The target is RNase P subunit p30 from Mucorales: MIYDFNIPYPNNSDATELQRIEKILDRLDSFKNNSVVALNLSMEGNLADVKPIAPVAPQKFIHMQQLTRVTLLIEDSKKNYQLAASSAYPKIDILAVRPTNFDICKHACQTLEVDLISLDLAKTKALPGFVAAQVAVNRGIFFEICYSQSFRDPNKRFLFFNNVKRLVEVTRGHNLIFSSEAMRALDIRRPADLRILGAMFGMTHDQVETTVTVNYSKLLKRSETRKLTYNATIALDKSQLFAEPLALKGDTSFSLKRKETSQSESKRAAKRNKGQKQIK

The starting design is a 93-residue minibinder: MRRKNLNEPDGFEELFFGLYELFLGVDRTEEQQELLLRIISILRRLRREGRRMSREHRELVEEFLRSMIEEYREIGDYERAREAEELLREVRR

The predicted pose of the binder on its target:
């Protein structure tokens, strides 16, 4: 099984960009192994504005599962990112954030309801401290090492190596995945190459093996739990308005919150997700 | 311009960086991958111990670099081949 959860997906689906992605997927498919990839739309602003992410040539890549991913680019901690209030939240297979500084990264580790923290390790001052990283790990949140970031600027490669080593230290090598963030087919590396990269970053053999295998499955389990918990909360809210009490956890379908996306509604959605407060 | 000695612990990060750049530029054979992984393991141990590379350790690094030079020349990437040749000279110093 080959995993790559960061295949950059364009905001505008023109033929040139789709052809670029297809060549990247051709490279992955050439490894002649079953694969799971995530098409990653990076965006700022409200999750409700997410554009559709369509599979790329799915009839061609029959041994490849193409998941959807959104990465929220977060530059301002003062914005209220009420992720669970959006109707898009349960539809996204992998939800990530990319913090731009230490304080936003700490907030993501401690508070944001996401699956993955993605970092620009060739540039960032956004590395978590040890305490924040351990909070994220204990919450089951993953960190991503986008190895193609080291290809962009030779002058930044020492910084990239040092930032990866620090990330491995503060996570104690737990909850890490590799992703390509490839812009060209040659940016894609084989699993054996990823094992070498892990060793170069100071990971132990066991940390490397977990990072290139098990952690992808654990991340997907977290994502499925996130989506199922959201749906169960919505079904419970509907049943409590006009029906007899449900016995336990009910099966659920996504309930419309009246498509409400206004920020004044975000608090009731978050509080309903936390428990028995009011219905939102 | 004089750099740190790549055979000493203070030079090991520069050596890692040079090997990393060559590693990224081409698909490697299984033999090249295994040799590089062995070199990385040796350098990490020596760094922990504060010890320089032995002659045997240097021979492994030189073997990898010669293999990379040959491959980069074969595919016509003479700039990468020249970078590997420079790294080889620094290791022999």
């Amino acid at each position: 099984m080959i995993y790559d959860f960061n295949i950059p997906y364009p905001n505008n689906s023109d033929a040139t960009e789709l052809q670029r992605i297809e060549k990247i997927l051709d490279r992955l498919d050439s490894f002649k192994n079953n694969s799971v990839v995530a098409l990653n739309l990076s965006m700022e602003g409200n999750l409700a504005d997410v554009k559709p992410i369509a599979p790329v040539a799915p009839q061609k890549f029959i041994h490849m599962q193409q998941l959807t991913r959104v990465t929220l680019l977060i530059e301002d901690s003062k914005k209220n990112y009420q992720l669970a209030a959006s109707s898009a939240y349960p539809k996204i297979d992998i939800l990530a954030v990319r913090p731009t500084n230490f304080d936003i990264c700490k907030h993501a580790c401690q508070t944001l309801e996401v699956d993955l923290i993605s970092l620009d390790l060739a540039k960032t001052k956004a590395l978590p401290g040890f305490v924040a990283a351990q909070v994220a790990v204990n919450r089951g949140i993953f960190f991503e090492i986008c190895y193609s970031q080291s290809f962009r600027d030779p002058n930044k490669r020492f910084l990239f190596f040092n930032n990866v080593k620090r990330l491995v230290e503060v996570t104690r090598g737990h909850n890490l995945i590799f992703s390509s963030e490839a812009m060209r087919a040659l940016d894609i590396r084989r699993p054996a190459d990823l094992r070498i990269l892990g060793a170069m970053f100071g990971m132990t053999h066991d940390q490397v093996e977990t990072t290139v295998t098990v952690n992808y499955s654990k991340l997907l389990k977290r994502s499925e739990t996130r989506k199922l918990t959201y749906n169960a909360t919505i079904a419970l809210d509907k049943s409590q308005l006009f029906a007899e009490p449900l016995a336990l956890k009910g099966d659920t379908s996504f309930s419309l919150k009246r498509k409400e996306t206004s920020q004044s509604e975000s608090k009731r959605a978050a509080k309903r997700n936390k428990g028995q407060k009011q219905i939102k | 311009m004089r750099r740190k000695n790549l055979n000493e612990p203070d030079g090991f990060e520069e050596l890692f960086f040079g090997l990393y750049e060559l590693f990224l530029g081409v698909d490697r054979t299984e033999e090249q991958q295994e040799l590089l992984l062995r070199i990385i393991s040796i350098l990490r141990r020596l760094r922990r111990e504060g010890r320089r590379m032995s002659r045997e350790h240097r021979e492994l690094v030189e073997e990898f670099l010669r293999s990379m030079i040959e491959e980069y020349r074969e595919i016509g990437d003479y700039e990468r081949a020249r970078e590997a040749e420079e790294l080889l000279r620094e290791v022999r110093r």

The site is mostly helical. Target residues Phe151, Phe158, Phe161, Ile196, Leu197, Ala199 and Met200 provide nonpolar surface, alongside the charged Arg27, Arg157, Arg189, Arg190 and Asp193. The binder meets them with its first two helices and the loop between. All structures and binding outcomes here are computed, and none is measured.

What would you expect if p.Leu19Lys were applied to the binder's first helix?

Result: Expect weaker binding. Binder Leu19 only grazes target Met200, yet with lysine the complex cannot be modelled with confidence. A charge may be unwelcome beside this nonpolar surface, or leucine may support the binder's own fold. The contacts do not settle which.

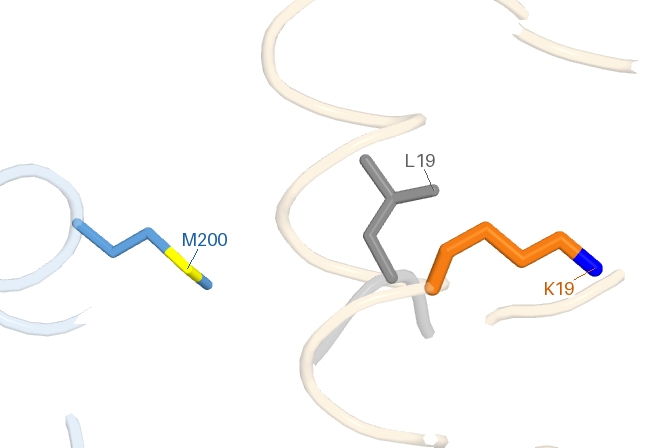
Binder change p.Leu19Lys beside target Met200, with the old side chain gray, the new one orange and target residues blue. Here and below, any dashes link polar atoms that lie close in one sampled model; the text goes by what most predictions agree on, which may be fewer bonds.

Relative to the starting design, is the p.Phe17Tyr variant a tighter or a looser binder?

Result: Neither; predicted affinity is about the same. Phe17, on the binder's first helix, rests against target Arg157, Phe158 and Phe161. Tyrosine adds a hydroxyl and keeps only the Arg157 contact, which suggests that aromatic packing here is not essential. The change is not kept.

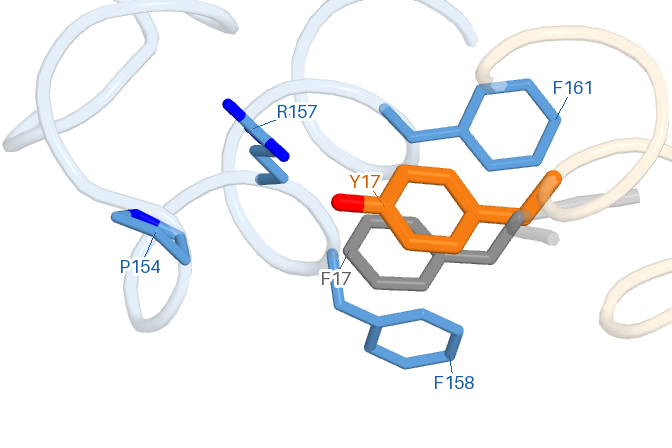
Binder change p.Phe17Tyr with target Pro154, Arg157, Phe158 and Phe161.

Which label fits p.Tyr20Val: beneficial, detrimental or neutral?

Result: Detrimental, by prediction. From the first helix, binder Tyr20 hydrogen-bonds to target Ser150 and lies against Phe161, Leu197 and Met200. Valine has neither the hydroxyl nor the reach of the ring, which may be why the variant has no reliable placement on the target.

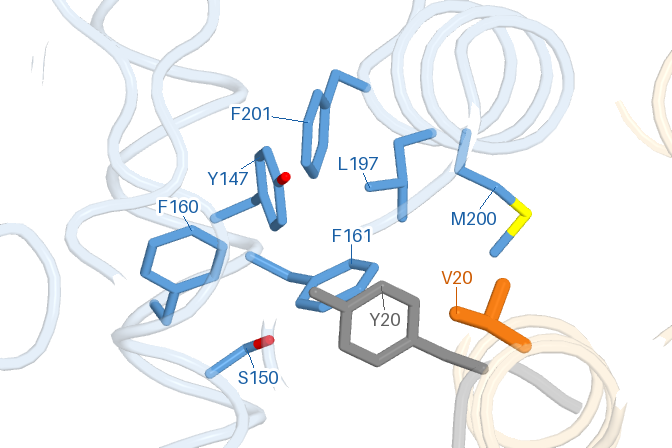
Binder change p.Tyr20Val among target residues including Ser150, Phe161, Leu197 and Met200.

Will the target be bound more or less tightly after p.Tyr20Ile?

Result: Less tightly, as modelled, and again the bound arrangement is uncertain. Isoleucine is one carbon larger than valine but still cannot bond to target Ser150. Together, the two variants suggest that being nonpolar is not enough here, though they do not separate the value of tyrosine's ring from that of its hydroxyl.

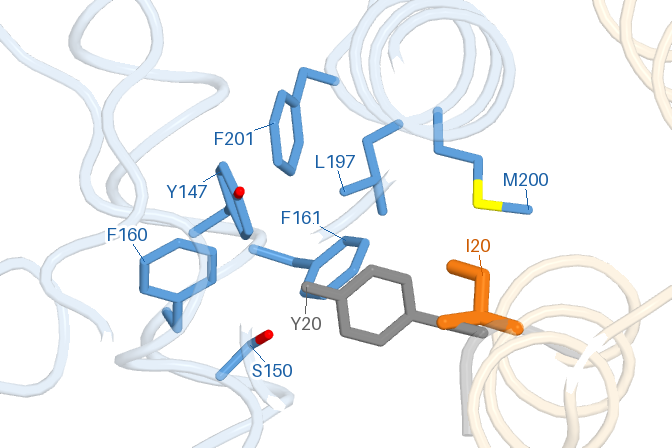
Binder change p.Tyr20Ile among target residues including Ser150, Phe161, Leu197 and Met200.

Can you tell what p.Phe23Tyr and p.Arg47Ala together do to binding?

Result: They compromise predicted binding. Phe23, on the binder's first helix, sits against target Asp193, Ile196 and Leu197, while Arg47, on the second, lies near the like charge of target Lys165. Removing that repulsion should help, so the added hydroxyl is a plausible culprit, but neither change is tested alone and no trustworthy complex emerges. The starting design remains the best design so far.

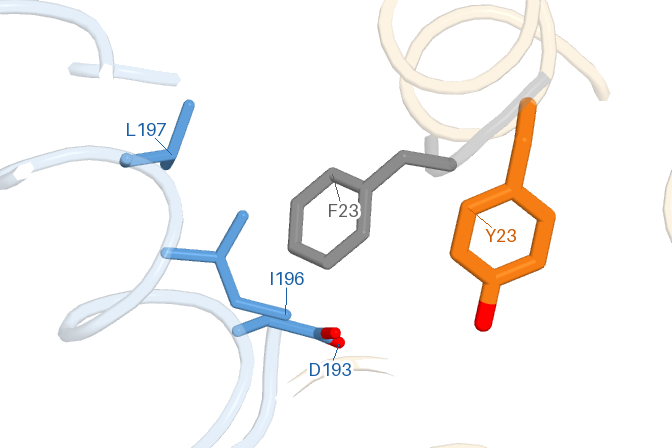
Binder change p.Phe23Tyr with target Asp193, Ile196 and Leu197.

Good or bad for binding: p.Ser41Glu with p.Arg44Asn?

Result: Good, with a large predicted gain. Both lie on the binder's second helix. Arg44 hydrogen-bonds to the target backbone at Gly202 and Met203, whereas the shorter Asn44 bonds to the backbone of Ala199, and the binder shifts. Binder Ser41 has no steady partner, and Glu41 only brushes target His205. The new bond may seat the helix better, but the credit cannot be divided. Both changes are carried forward.

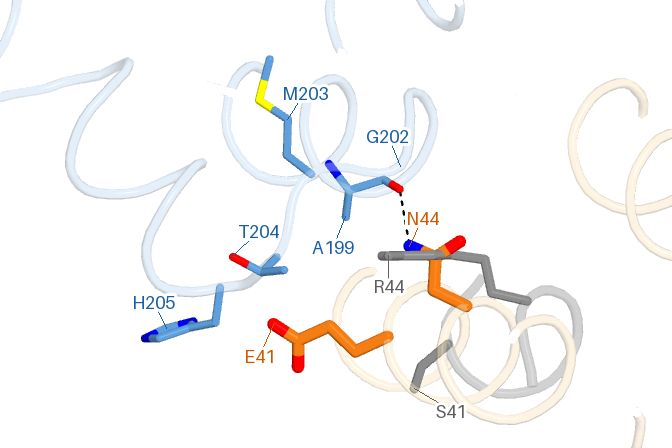
Binder changes p.Ser41Glu and p.Arg44Asn with target Ala199, Gly202, Met203, Thr204 and His205.

What would you expect if p.Phe17Leu were applied to this new design?

Result: Expect roughly unchanged binding. Leucine keeps the contacts with target Phe158 and Phe161 and gives up Arg157, while binder Tyr20 gains packing against target Ser150. Like the tyrosine variant, this suggests that position 17 tolerates different bulky side chains. Phe17 stays.

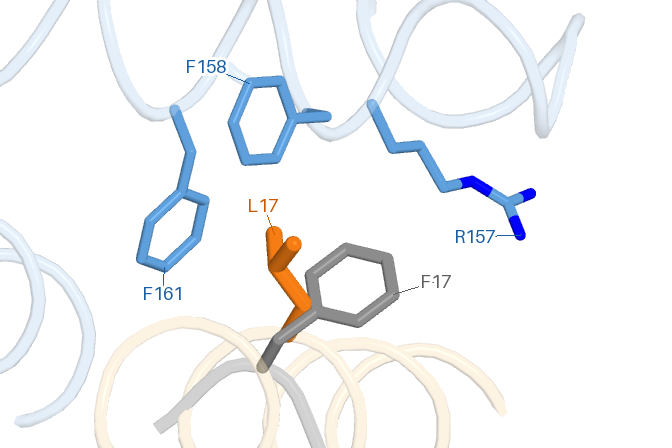
Binder change p.Phe17Leu with target Arg157, Phe158 and Phe161.

Relative to the best design so far, is the p.Ile40Trp variant tighter or looser?

Result: Looser, by prediction. Ile40, on the binder's second helix, covers target Ala199 and Met200. Tryptophan reaches target Phe161 and Met200 and hydrogen-bonds to the latter's backbone. However, binder Asn44 loses its bond to target Ala199, and binder Phe23 leaves target Leu197. The large ring seems to make its contacts at the expense of the surrounding fit.

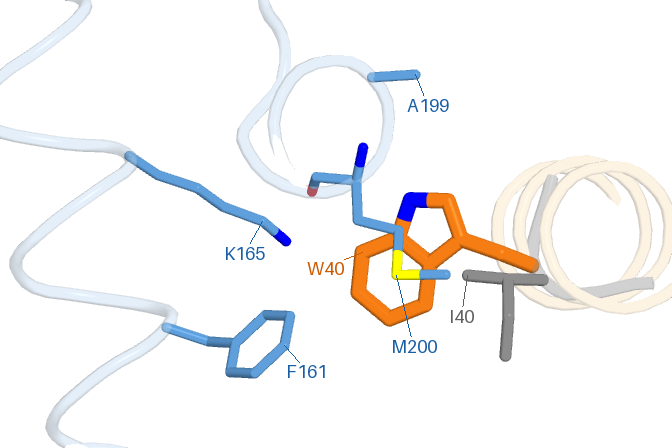
Binder change p.Ile40Trp near target Phe161, Lys165, Ala199 and Met200, with the old binder laid onto the new pose.

Is p.Gln33Ala beneficial, detrimental or neutral?

Result: Detrimental to modelled binding. Gln33, on the binder's second helix, hydrogen-bonds to target Asp193 and leans on Ile196. Alanine holds no lasting contact, and the binder sits differently. A polar group here may help to position it beside the target's aspartate.

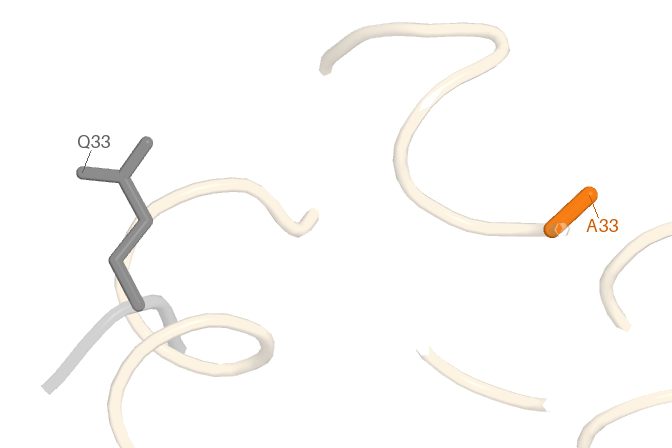
Binder change p.Gln33Ala, with the old binder laid onto the new pose.

Will the target be held more or less tightly after p.Ile40Val?

Result: About equally tightly, as computed. Valine is one carbon smaller but still meets target Ala199 and Met200. Elsewhere, binder Leu36 picks up target Met200 and binder Tyr20 packs against target Ser150, while binder Phe17 loses target Phe161. Position 40 appears to accept a small trim more readily than tryptophan's bulk. Ile40 stays.

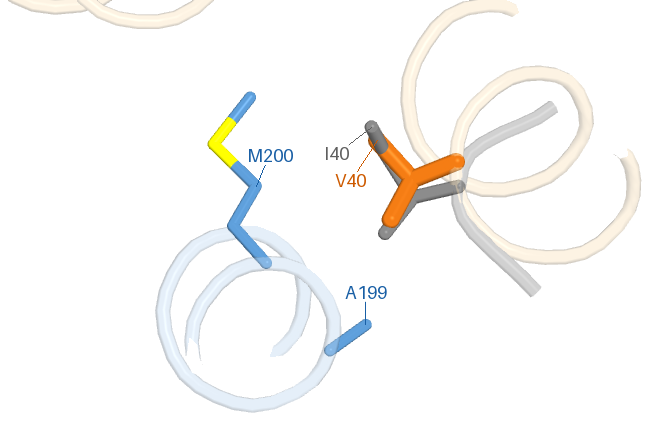
Binder change p.Ile40Val with target Ala199 and Met200.

Can you tell what p.Gln33Ser does to binding?

Result: It strengthens predicted binding, and the change is kept. Serine gives up glutamine's hydrogen bond and makes only glancing contact with target Asp193 and Ile196, so the contacts do not explain the gain. Since alanine fares worse, smallness alone is unlikely to be the reason. Being both small and polar may be what suits this spot.

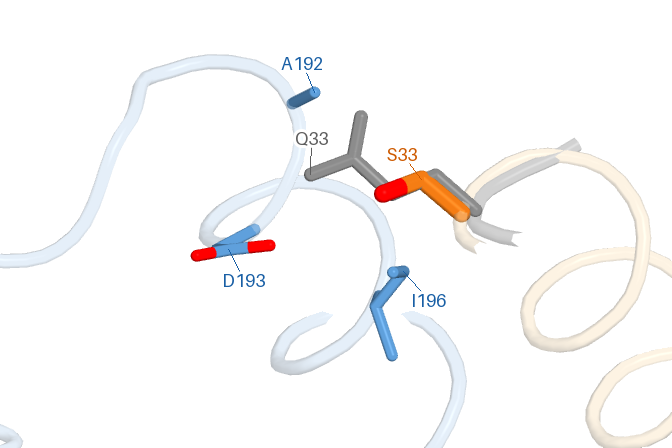
Binder change p.Gln33Ser with target Ala192, Asp193 and Ile196.

Good or bad for binding: p.Leu36Met?

Result: Good, by prediction, and it is carried forward. Both side chains reach from the second helix to target Ile196. Nearby, binder Phe23 gains a backbone hydrogen bond to target Arg189, although binder Arg28 also approaches that like charge. Binder Tyr20 takes over target Arg157 from binder Phe17 and lets go of target Leu197. Flexible, unbranched methionine may let the helices settle better while keeping the contact nonpolar.

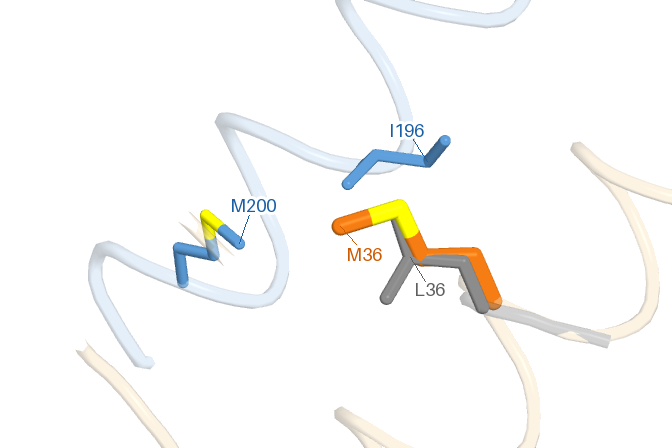
Binder change p.Leu36Met with target Ile196 and Met200.

What would you expect if p.Leu24Val were applied to the first helix?

Result: Expect weaker binding. Valine keeps leucine's contact with target Phe151 and its backbone bond to target Arg189, and adds target Arg157. Other contacts form too, but binder Phe23 trades its backbone bond to target Arg189 for simple packing. That loss, or valine's poorer fit in helices, may outweigh the additions.

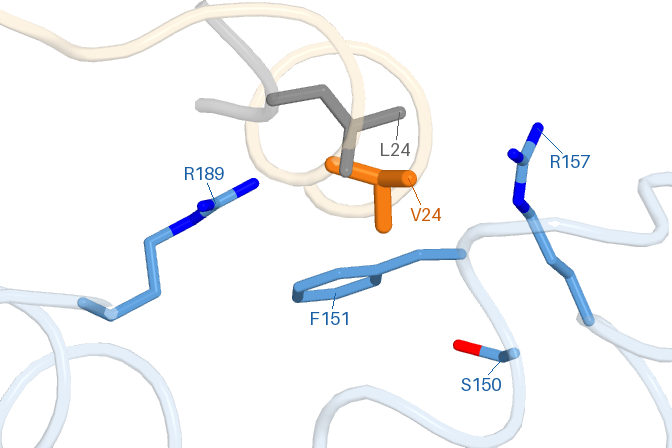
Binder change p.Leu24Val with target Ser150, Phe151, Arg157 and Arg189.

Compared with the best design so far, is the p.Glu13Asn variant tighter or looser?

Result: Far looser, as modelled. Glu13, on the binder's first helix, lies against target Phe158, while the shorter asparagine hydrogen-bonds to target Lys165 instead. Amid wider rearrangement, binder Phe23 loses its backbone bond to target Arg189, and binder Leu37 leaves target Arg195. Glutamate's length, charge and preference for helices could each help to hold this helix in place.

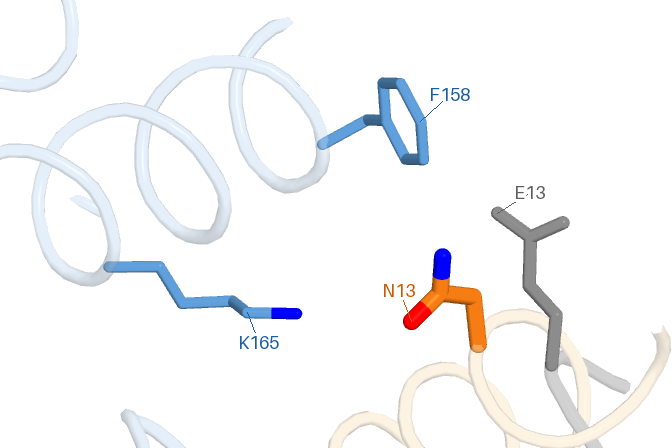
Binder change p.Glu13Asn with target Phe158 and Lys165.

Which label fits p.Arg28Leu: beneficial, detrimental or neutral?

Result: Beneficial to predicted binding, and it is kept. Arg28, in the binder's loop, forms a salt bridge with target Asp193 but also sits near the positive target Arg189. Leucine removes both interactions and only skims target Arg190 and Ile196. Binder Tyr20 regains target Leu197, while binder Leu37 loses target Arg195. The salt bridge may be worth less than the repulsion that comes with it.

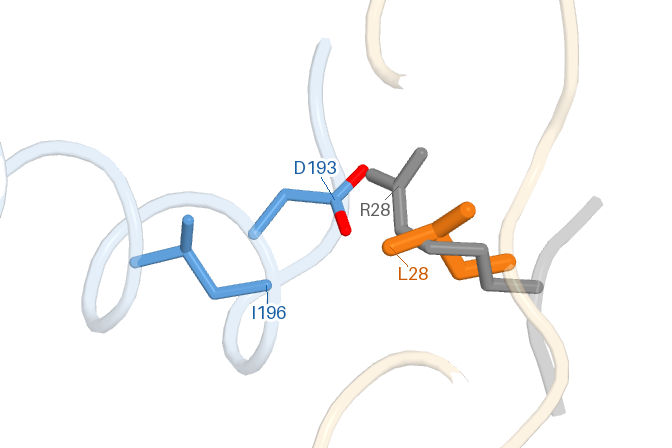
Binder change p.Arg28Leu with target Asp193 and Ile196.

Will the target be bound more or less tightly after p.Phe23Glu with p.Asp27Tyr?

Result: Far less tightly, by prediction. Binder Glu23 forms a salt bridge with target Arg189, but it sacrifices phenylalanine's packing and backbone bond and puts a negative charge near target Asp193. In the binder's loop, Asp27 bridges to target Arg27 and Arg190, whereas Tyr27 merely rests on target Arg27. Binder Phe16 also loses target Phe161 and Met200. Either change could account for the drop.

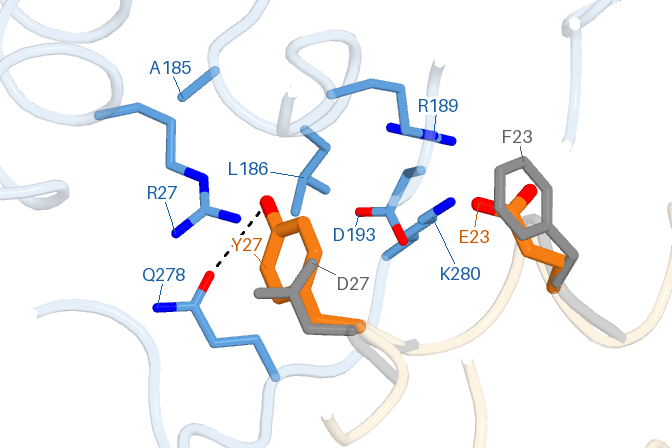
Binder changes p.Phe23Glu and p.Asp27Tyr near target Arg27, Arg189 and Asp193, with the old binder laid onto the new pose.

Can you tell what p.Met36Asp does to binding?

Result: It compromises predicted binding. In the best design so far, binder Met36 lies across target Ile196 and Met200. Aspartate scarcely reaches Ile196, the binder shifts, and binder Glu13 comes away from target Phe158. A short, charged side chain probably suits this nonpolar patch less well than leucine or methionine does.

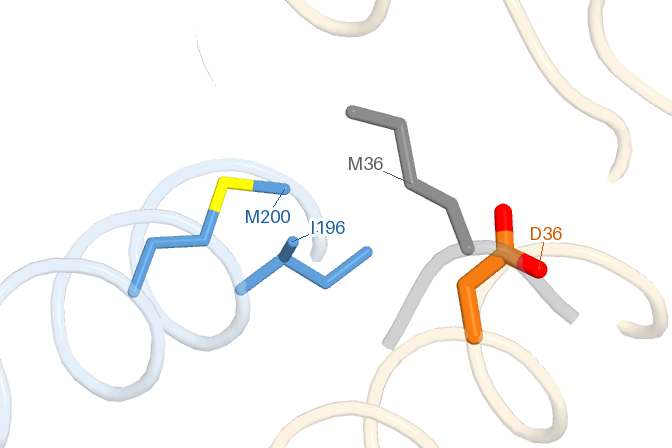
Binder change p.Met36Asp with target Ile196 and Met200.

The best design overall carries p.Arg28Leu, p.Gln33Ser, p.Leu36Met, p.Ser41Glu and p.Arg44Asn. Its interface is modelled with confidence, and it is predicted to bind far better than the start.

Its sequence is: MRRKNLNEPDGFEELFFGLYELFLGVDLTEEQSELMLRIIEILNRLRREGRRMSREHRELVEEFLRSMIEEYREIGDYERAREAEELLREVRR

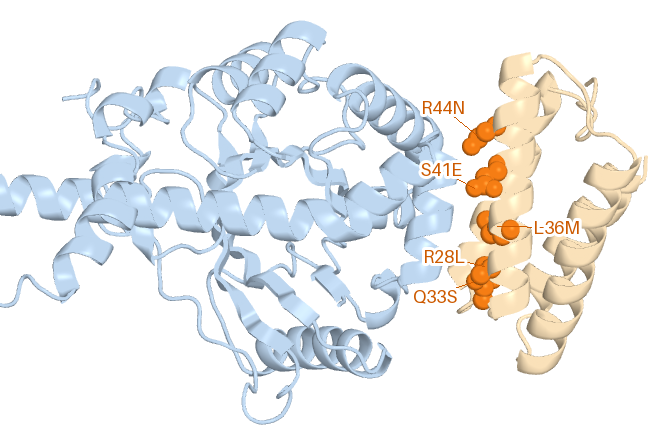
The final complex, with the target pale blue, the binder pale orange and the side chains that differ from the start as orange spheres.

The predictions favor a binder that covers the target's nonpolar surface with two helices. On the first, they favor Tyr20, which bonds to target Ser150 while packing among Phe151, Phe161, Leu197 and Met200. Around it, binder Glu13 meets target Phe158, binder Leu24 meets target Phe151, and binder Phe16 meets target Phe161 and Met200. Binder position 17 accepts phenylalanine, tyrosine or leucine. Binder Phe23, over target Ile196 and Leu197, and binder Asp27, paired with target arginines, look worth keeping, though neither is changed alone.

In the binder's loop and second helix, the predictions favor leucine over arginine at 28, small polar serine at 33, flexible nonpolar methionine at 36, compact isoleucine or valine at 40, and Glu41 and Asn44 as a pair. They disfavor lysine at 19 and aspartate at 36, valine or isoleucine at 20, valine at 24, asparagine at 13, alanine at 33 and tryptophan at 40. They also caution against adding a hydrogen bond or salt bridge where it costs existing packing or brings like charges together.